Student: What surface does this nanobody cover on its target, an archaeal nucleotide pyrophosphohydrolase?

Target: MEIRDAQRKIEAFCKERTWDEFRPSLVYVHLMEEISEIGEEILFEEGYKKEGAGHERSNPDVSREFAQTFSLLLQLASHFDVDLDDALARELDVMRERFPPERWQ

Starting binder: QVQLQESGGGLVQAGGSLRLSCKASGITFSKRVTTWYRQAPGKERELVALILRAGVTYTVDSVKGRFTISRDNVQNTVYLEMNNLKPEDTAVYYCNAPRGLFSEGYWGQGTQVTVSS

Here is the predicted structure of the unmutated complex.
Amino acid sequence: MEIRDAQRKIEAFCKERTWDEFRPSLVYVHLMEEISEIGEEILFEEGYKKEGAGHERSNPDVSREFAQTFSLLLQLASHFDVDLDDALARELDVMRERFPPERWQ
Amino acid sequence: QVQLQESGGGLVQAGGSLRLSCKASGITFSKRVTTWYRQAPGKERELVALILRAGVTYTVDSVKGRFTISRDNVQNTVYLEMNNLKPEDTAVYYCNAPRGLFSEGYWGQGTQVTVSS
């Protein structure tokens, strides 16, 4: 699946449920909440947190957590009329000029 | 085990008010997105209101200004305050507690709200 296709599918999914009417600030806050869930999973994997004693490991499937987080980023980008496929392609060209590999060994 | 129990429904005349409650055991509402849905006879469930973990709220346009979602973290309870009720608000109201909007979550059994003209 191409990034543009994913973005259009999420856009349609949200429109069918009227979630496209959320303010960008609500979408942003929820995106940060989902990113923090990835952070919590990292803490469990690295041993800073352990299950039990008031800790609920609420999303053990990391790939699903990344997909849900990515869906919110796609939704937020659509609020700003940003085509992420195009934006990333252009930014990669800028980054290649800024960070040429011969200078970053 | 996780249980969500809605209460506060009933029969009310148009223009009246009700306060729905959703009490949880086995999960903590402050760590969840909580959503109120409703389902009228012969219709699909539709979103009514939600509250994020951070406390940001949303209500759909059809109930904006009349319904208010709130959360009491001490009582582990989410509320839907419904004012100026109309016959078209007649439905079974469901509490849902997903981890996030795009994830599955727990459902209550629902509470009936009936608004007579």

Tutor: A mostly helical one, with a hydrophobic patch around target F13, W19, F22, L26 and L72 and an acidic stretch at E33, E34 and E37. Numbering is sequential along each chain, not an antibody scheme. All structures and binding outcomes here are computed, not measured.

Student: Does the first substitution, Y58H, hurt predicted binding?

Tutor: No, it helps. This CDR2 position packs against target F22 and L26 with either ring, and binder L52 now also reaches target E33. The contacts change too little to explain the gain. This becomes the current lead.

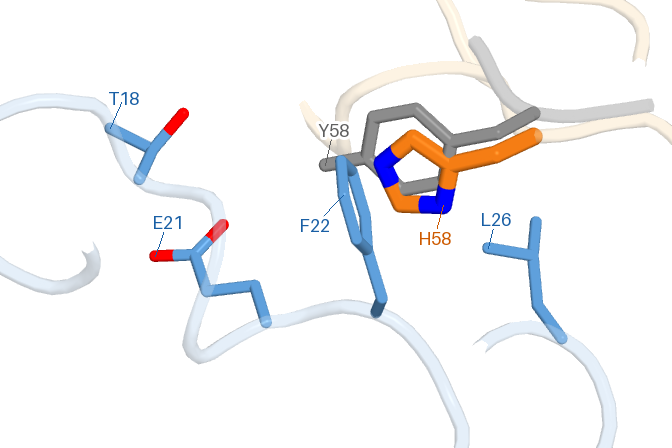
Y58H near target F22 and L26, with the old side chain gray, the new one orange and target residues blue. Here and below, any dashes link polar atoms that lie close in one sampled model; the text goes by what most predictions agree on, which may be fewer bonds.

Student: Any binding penalty from L50N/G100Q?

Tutor: Yes, a large predicted one, with no reliable placement on the target. In CDR2, L50 rests on target F22, which may suit a polar asparagine poorly. In CDR3, G100 grazes target H30 and E34, where glutamine may not fit. Either could be responsible.

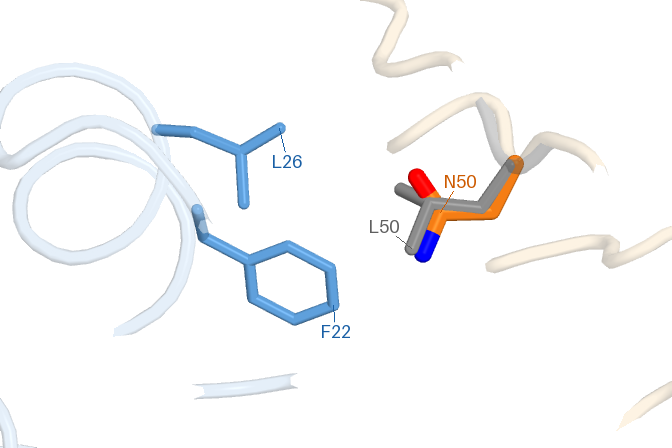
L50N, overlaid on the earlier pose, near target F22 and L26.

Student: Is binding worse or better with R99M?

Tutor: Much worse, the prediction says, and the pose becomes uncertain. R99 in CDR3 lies against target S58 and hydrogen-bonds to its backbone. Methionine lacks that donor and the positive charge, which probably matter beside an acidic surface.

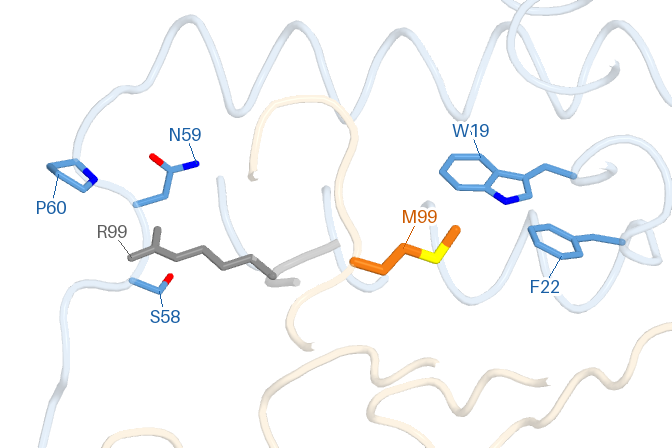
R99M, overlaid on the earlier pose, near target S58, N59 and P60.

Student: Could L52V/A54N boost binding?

Tutor: No, predicted binding falls sharply, leaving no dependable pose. Binder L52 spans target L26, V29, H30 and E33, while A54 bonds to E33 through its backbone. Valine may be too short or asparagine may disturb CDR2.

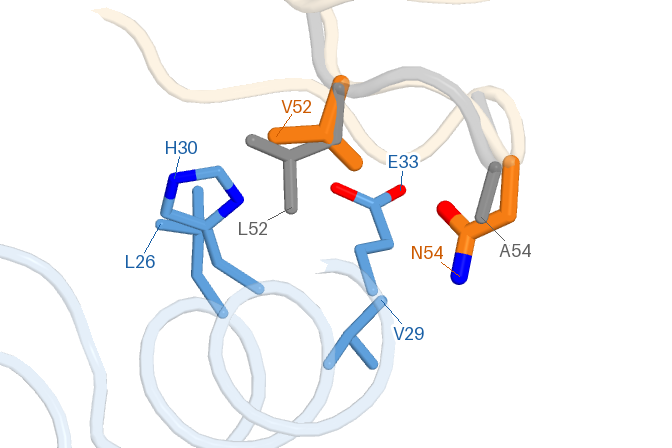
L52V/A54N, overlaid on the earlier pose, near target L26, V29, H30 and E33.

Student: Is the binder improved by L50Y/L101R?

Tutor: It appears not; modelled binding is far worse and the placement unclear. L101 in CDR3 nestles against target W19, F22 and H30, plausibly a poor home for a charge. Tyrosine at binder position 50 might also crowd F22.

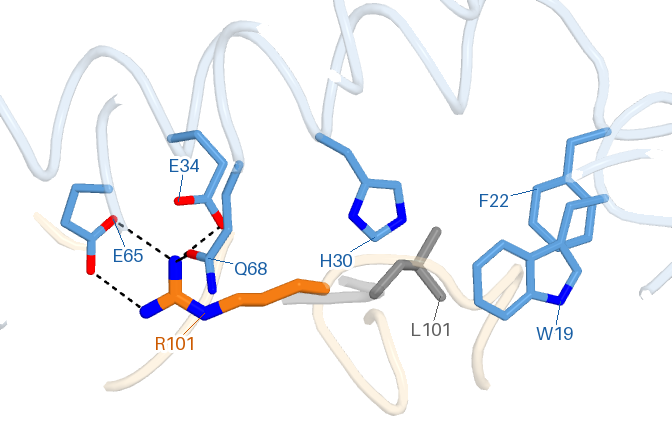
L101R near target W19, F22 and H30.

Student: Does K31R/F102K hurt binding?

Tutor: Yes, badly in the prediction, and no convincing complex forms. K31 in CDR1 only brushes target E56, whereas F102 in CDR3 packs against target F13, C14, W19, Q68, S71 and L72. I suspect the charge entering that largely nonpolar site, though this step doesn't isolate it.

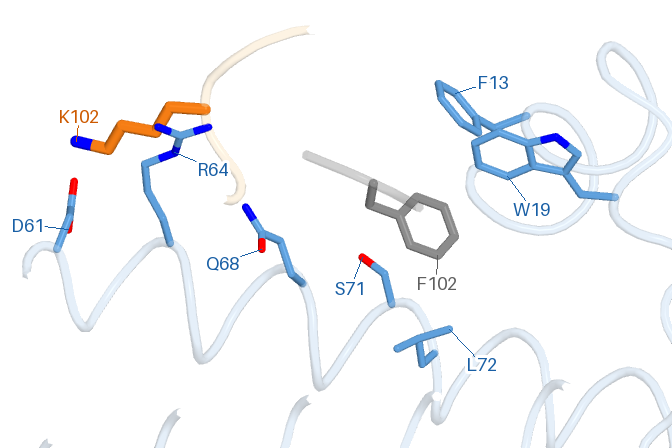
F102K, overlaid on the earlier pose, near target F13, W19, Q68, S71 and L72.

Student: Is there a penalty for R53Y/A54L?

Tutor: Yes, a heavy predicted one. Binder R53 forms salt bridges with target E33, E34 and E37. Tyrosine gives these up and hydrogen-bonds to target S36. L54 adds packing on target V29 and E33, and binder K31 pairs with target E40. The new contacts may not repay the lost charge, or leucine may carry its own cost.

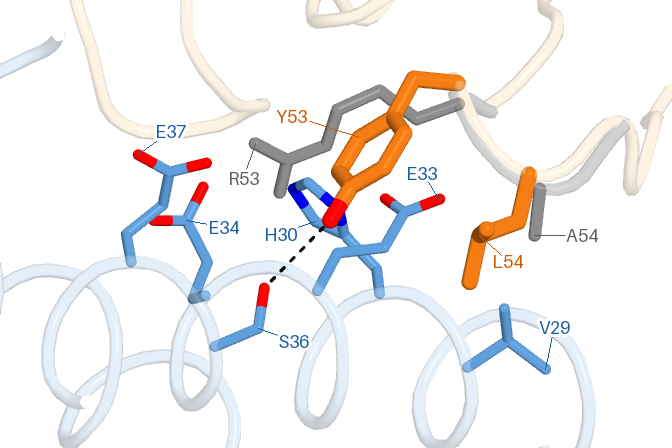
R53Y/A54L near target V29, E33, E34, S36 and E37.

Student: Is binding worse or better with R53K?

Tutor: Neither; the prediction is about level. Lysine keeps the salt bridges to target E34 and E37, though not to E33, against which it still packs. Either positive side chain seems to serve. The current lead, with only Y58H, stays.

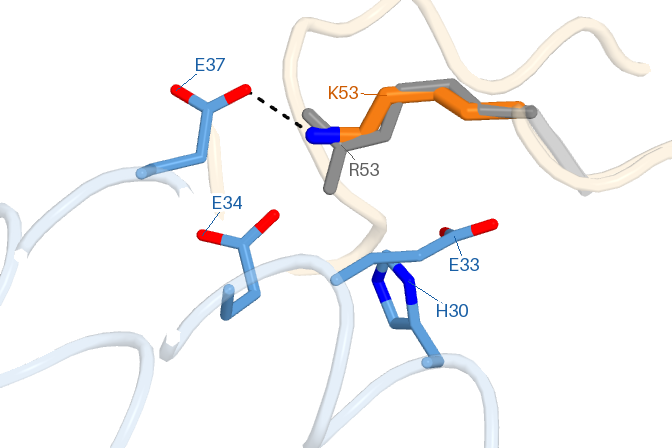
R53K near target E33, E34 and E37.

Student: Could G100E strengthen binding?

Tutor: No, it is predicted to weaken it greatly, with no trustworthy pose. Binder G100 sits close to target H30 and E34. Glutamate could be repelled by E34, but the loop may simply need glycine's small size or flexibility.

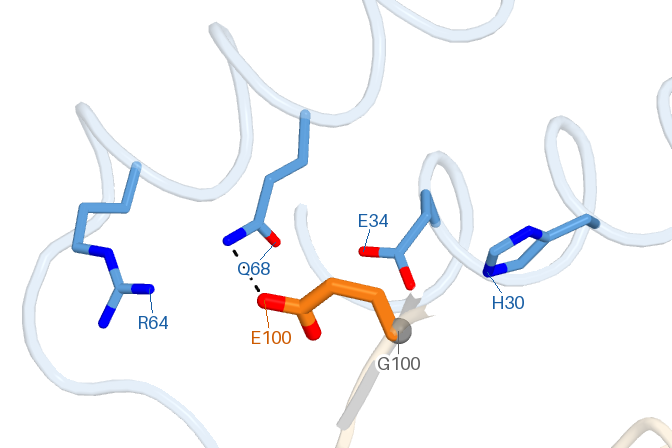
G100E near target H30 and E34.

Student: Does R53V/L101P improve the binder?

Tutor: Apparently not; computed binding drops steeply and the pose is unresolved. Valine cannot make R53's salt bridges to the target glutamates. Proline lacks a backbone NH and could disrupt L101's backbone hydrogen bond to target H30. Both are plausible causes.

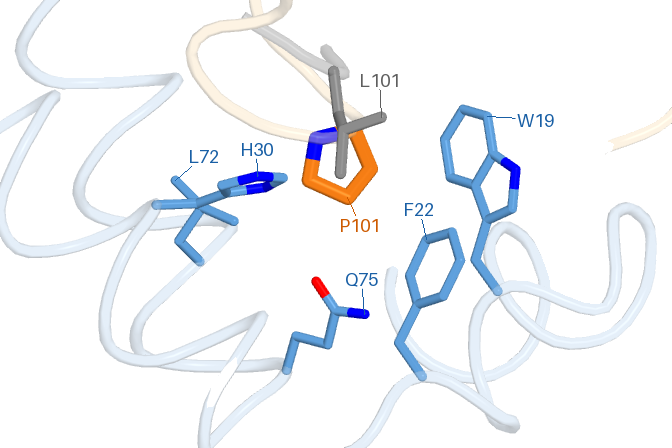
L101P near target W19, F22 and H30.

Student: Does V33K hurt?

Tutor: Yes, predicted binding suffers greatly, and the binder finds no settled position. Its V33, in CDR1, makes only glancing contact with target H30, which hardly explains this. Perhaps a long, charged side chain disturbs the neighboring loops.

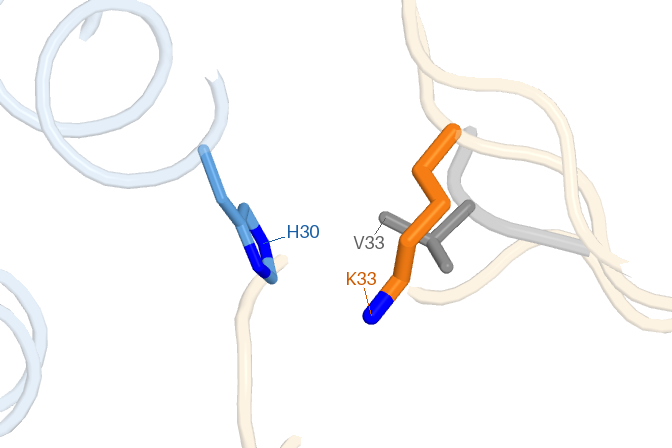
V33K near target H30.

Student: Any penalty from L101W/F102Y?

Tutor: None; it's a predicted bonus. Binder W101 keeps leucine's contacts and extends to target L26, V27, L72 and Q75. Y102 loses target C14 but keeps the rest of phenylalanine's packing. Both hydrogen-bond to target Q75, and binder L50 now reaches target L26. Rings with polar groups seem to suit a hydrophobic pocket containing a glutamine. The pair joins the current lead, sharing the credit.

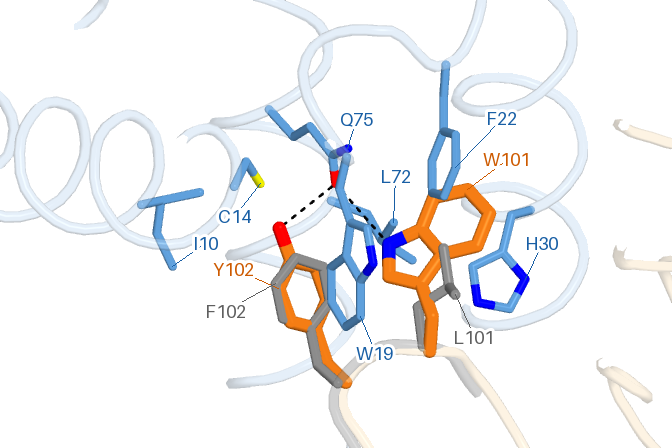
L101W/F102Y near target W19, F22, H30, L72 and Q75.

Student: Is binding worse or better with L52A/R53K?

Tutor: Far worse by prediction, without a credible pose. R53K alone is neutral on the earlier lead, so suspicion falls on alanine, which is probably too small to replace L52's packing on target L26, V29, H30 and E33.

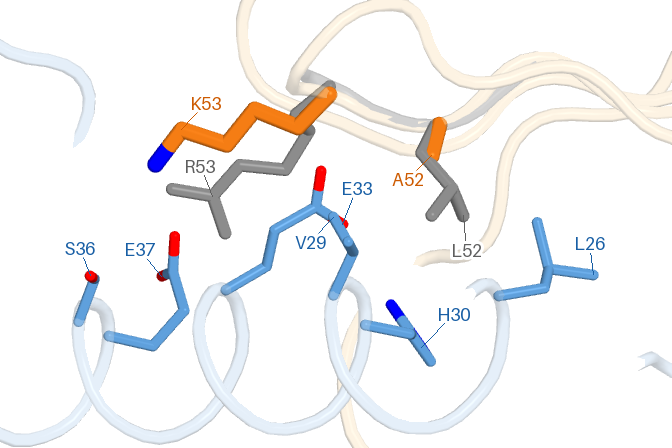
L52A/R53K, overlaid on the earlier pose, near target L26, V29, H30 and E33.

Student: Could R32M/L50T boost binding?

Tutor: No, a steep decline is predicted, and the placement is lost. Methionine removes the salt bridge from R32, in CDR1, to target E56. Threonine is shorter and more polar than L50, which covers target F22 and L26. This step cannot separate the two effects.

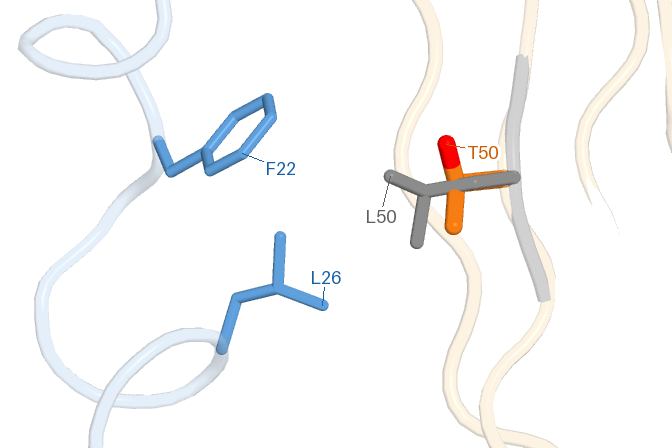
L50T, overlaid on the earlier pose, near target F22 and L26.

Student: Is the binder improved by I27L/W101Y?

Tutor: It appears not; predicted binding hardly changes. Y101 loses target L26 and V27 but keeps the hydrogen bonds to H30 and Q75, so a smaller polar aromatic seems adequate. In CDR1, L27 gives up a faint contact with target E56. Binder R32 also loses E56, L52 loses E33 and H58 loses L26. The current lead keeps I27 and W101.

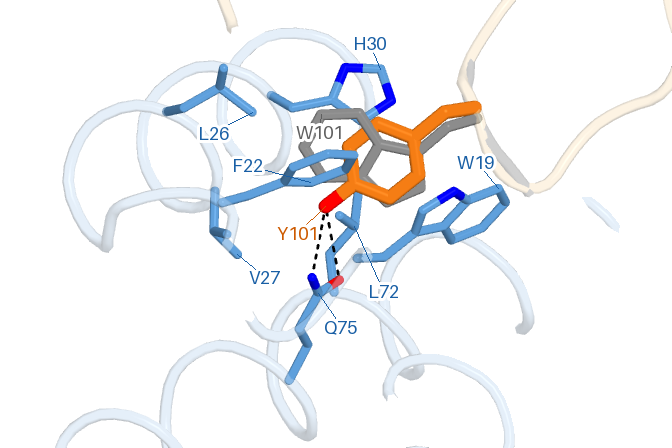
W101Y near target W19, F22, L26, V27, H30 and Q75.

Student: Does R32Y/R53K hurt binding?

Tutor: No, it is predicted to help. Binder Y32 makes no lasting target contact, so the salt bridge from this position to target E56 looks dispensable. K53 pairs with target E34 and E37, where arginine in the current lead reaches only E37. That might contribute, but R53K alone is neutral earlier, so the cause is unsettled. Both are carried forward.

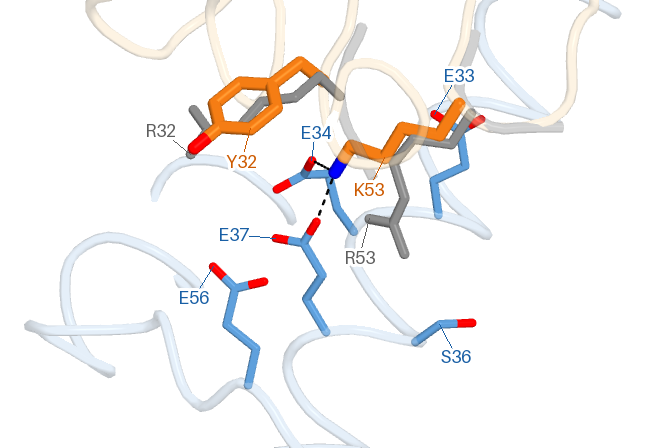
R32Y/R53K near target E33, E34, E37 and E56.

Student: Any penalty from L52I/G100R?

Tutor: Yes, a severe predicted one, with no clear pose. Isoleucine branches closer to the backbone and may fit target L26, V29 and H30 less well than L52. Arginine adds bulk by target H30 and E34. Every tested replacement of binder G100 fares poorly whatever its charge, hinting at a need for space or flexibility.

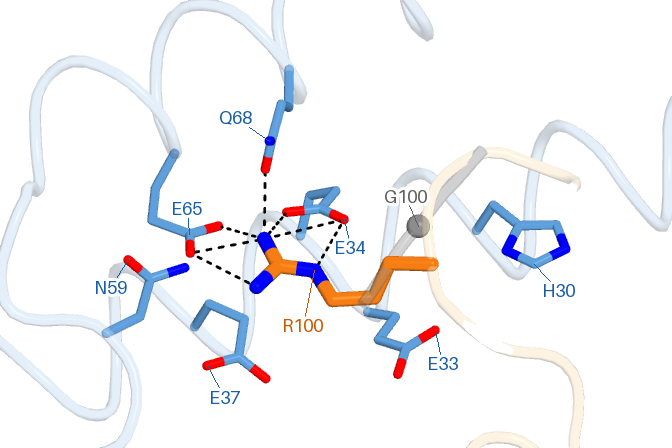
G100R near target H30, E33, E34 and E37.

Student: Which design comes out best overall?

Tutor: The one carrying R32Y/R53K/Y58H/L101W/F102Y. It is predicted to bind far better than the start, with a confidently modelled interface.

Final binder: QVQLQESGGGLVQAGGSLRLSCKASGITFSKYVTTWYRQAPGKERELVALILKAGVTHTVDSVKGRFTISRDNVQNTVYLEMNNLKPEDTAVYYCNAPRGWYSEGYWGQGTQVTVSS

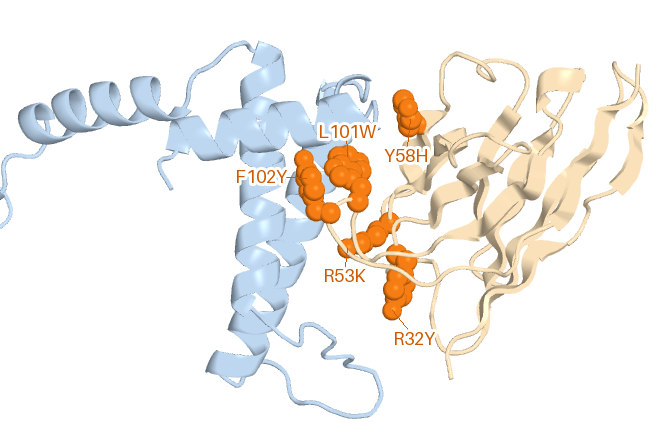
The final complex, with the target pale blue, the binder pale orange and side chains that differ from the start as orange spheres.

Student: So what does this target want from a binder?

Tutor: The predictions favor aromatics with hydrogen-bonding groups at binder positions 101 and 102, filling the pocket around target W19, L72 and Q75. They favor leucines at 50 and 52 and histidine at 58 over the patch formed by target F22, L26 and V29. Position 53 does best with lysine or arginine facing target E34 and E37, and 99 with arginine near target E56 and S58.

They argue against replacing binder G100, putting lysine at 33 or removing the charge at 99. Charges at 101 or 102, an uncharged 53, and replacements of L50, L52 or A54 also look risky, though that evidence comes only from paired substitutions.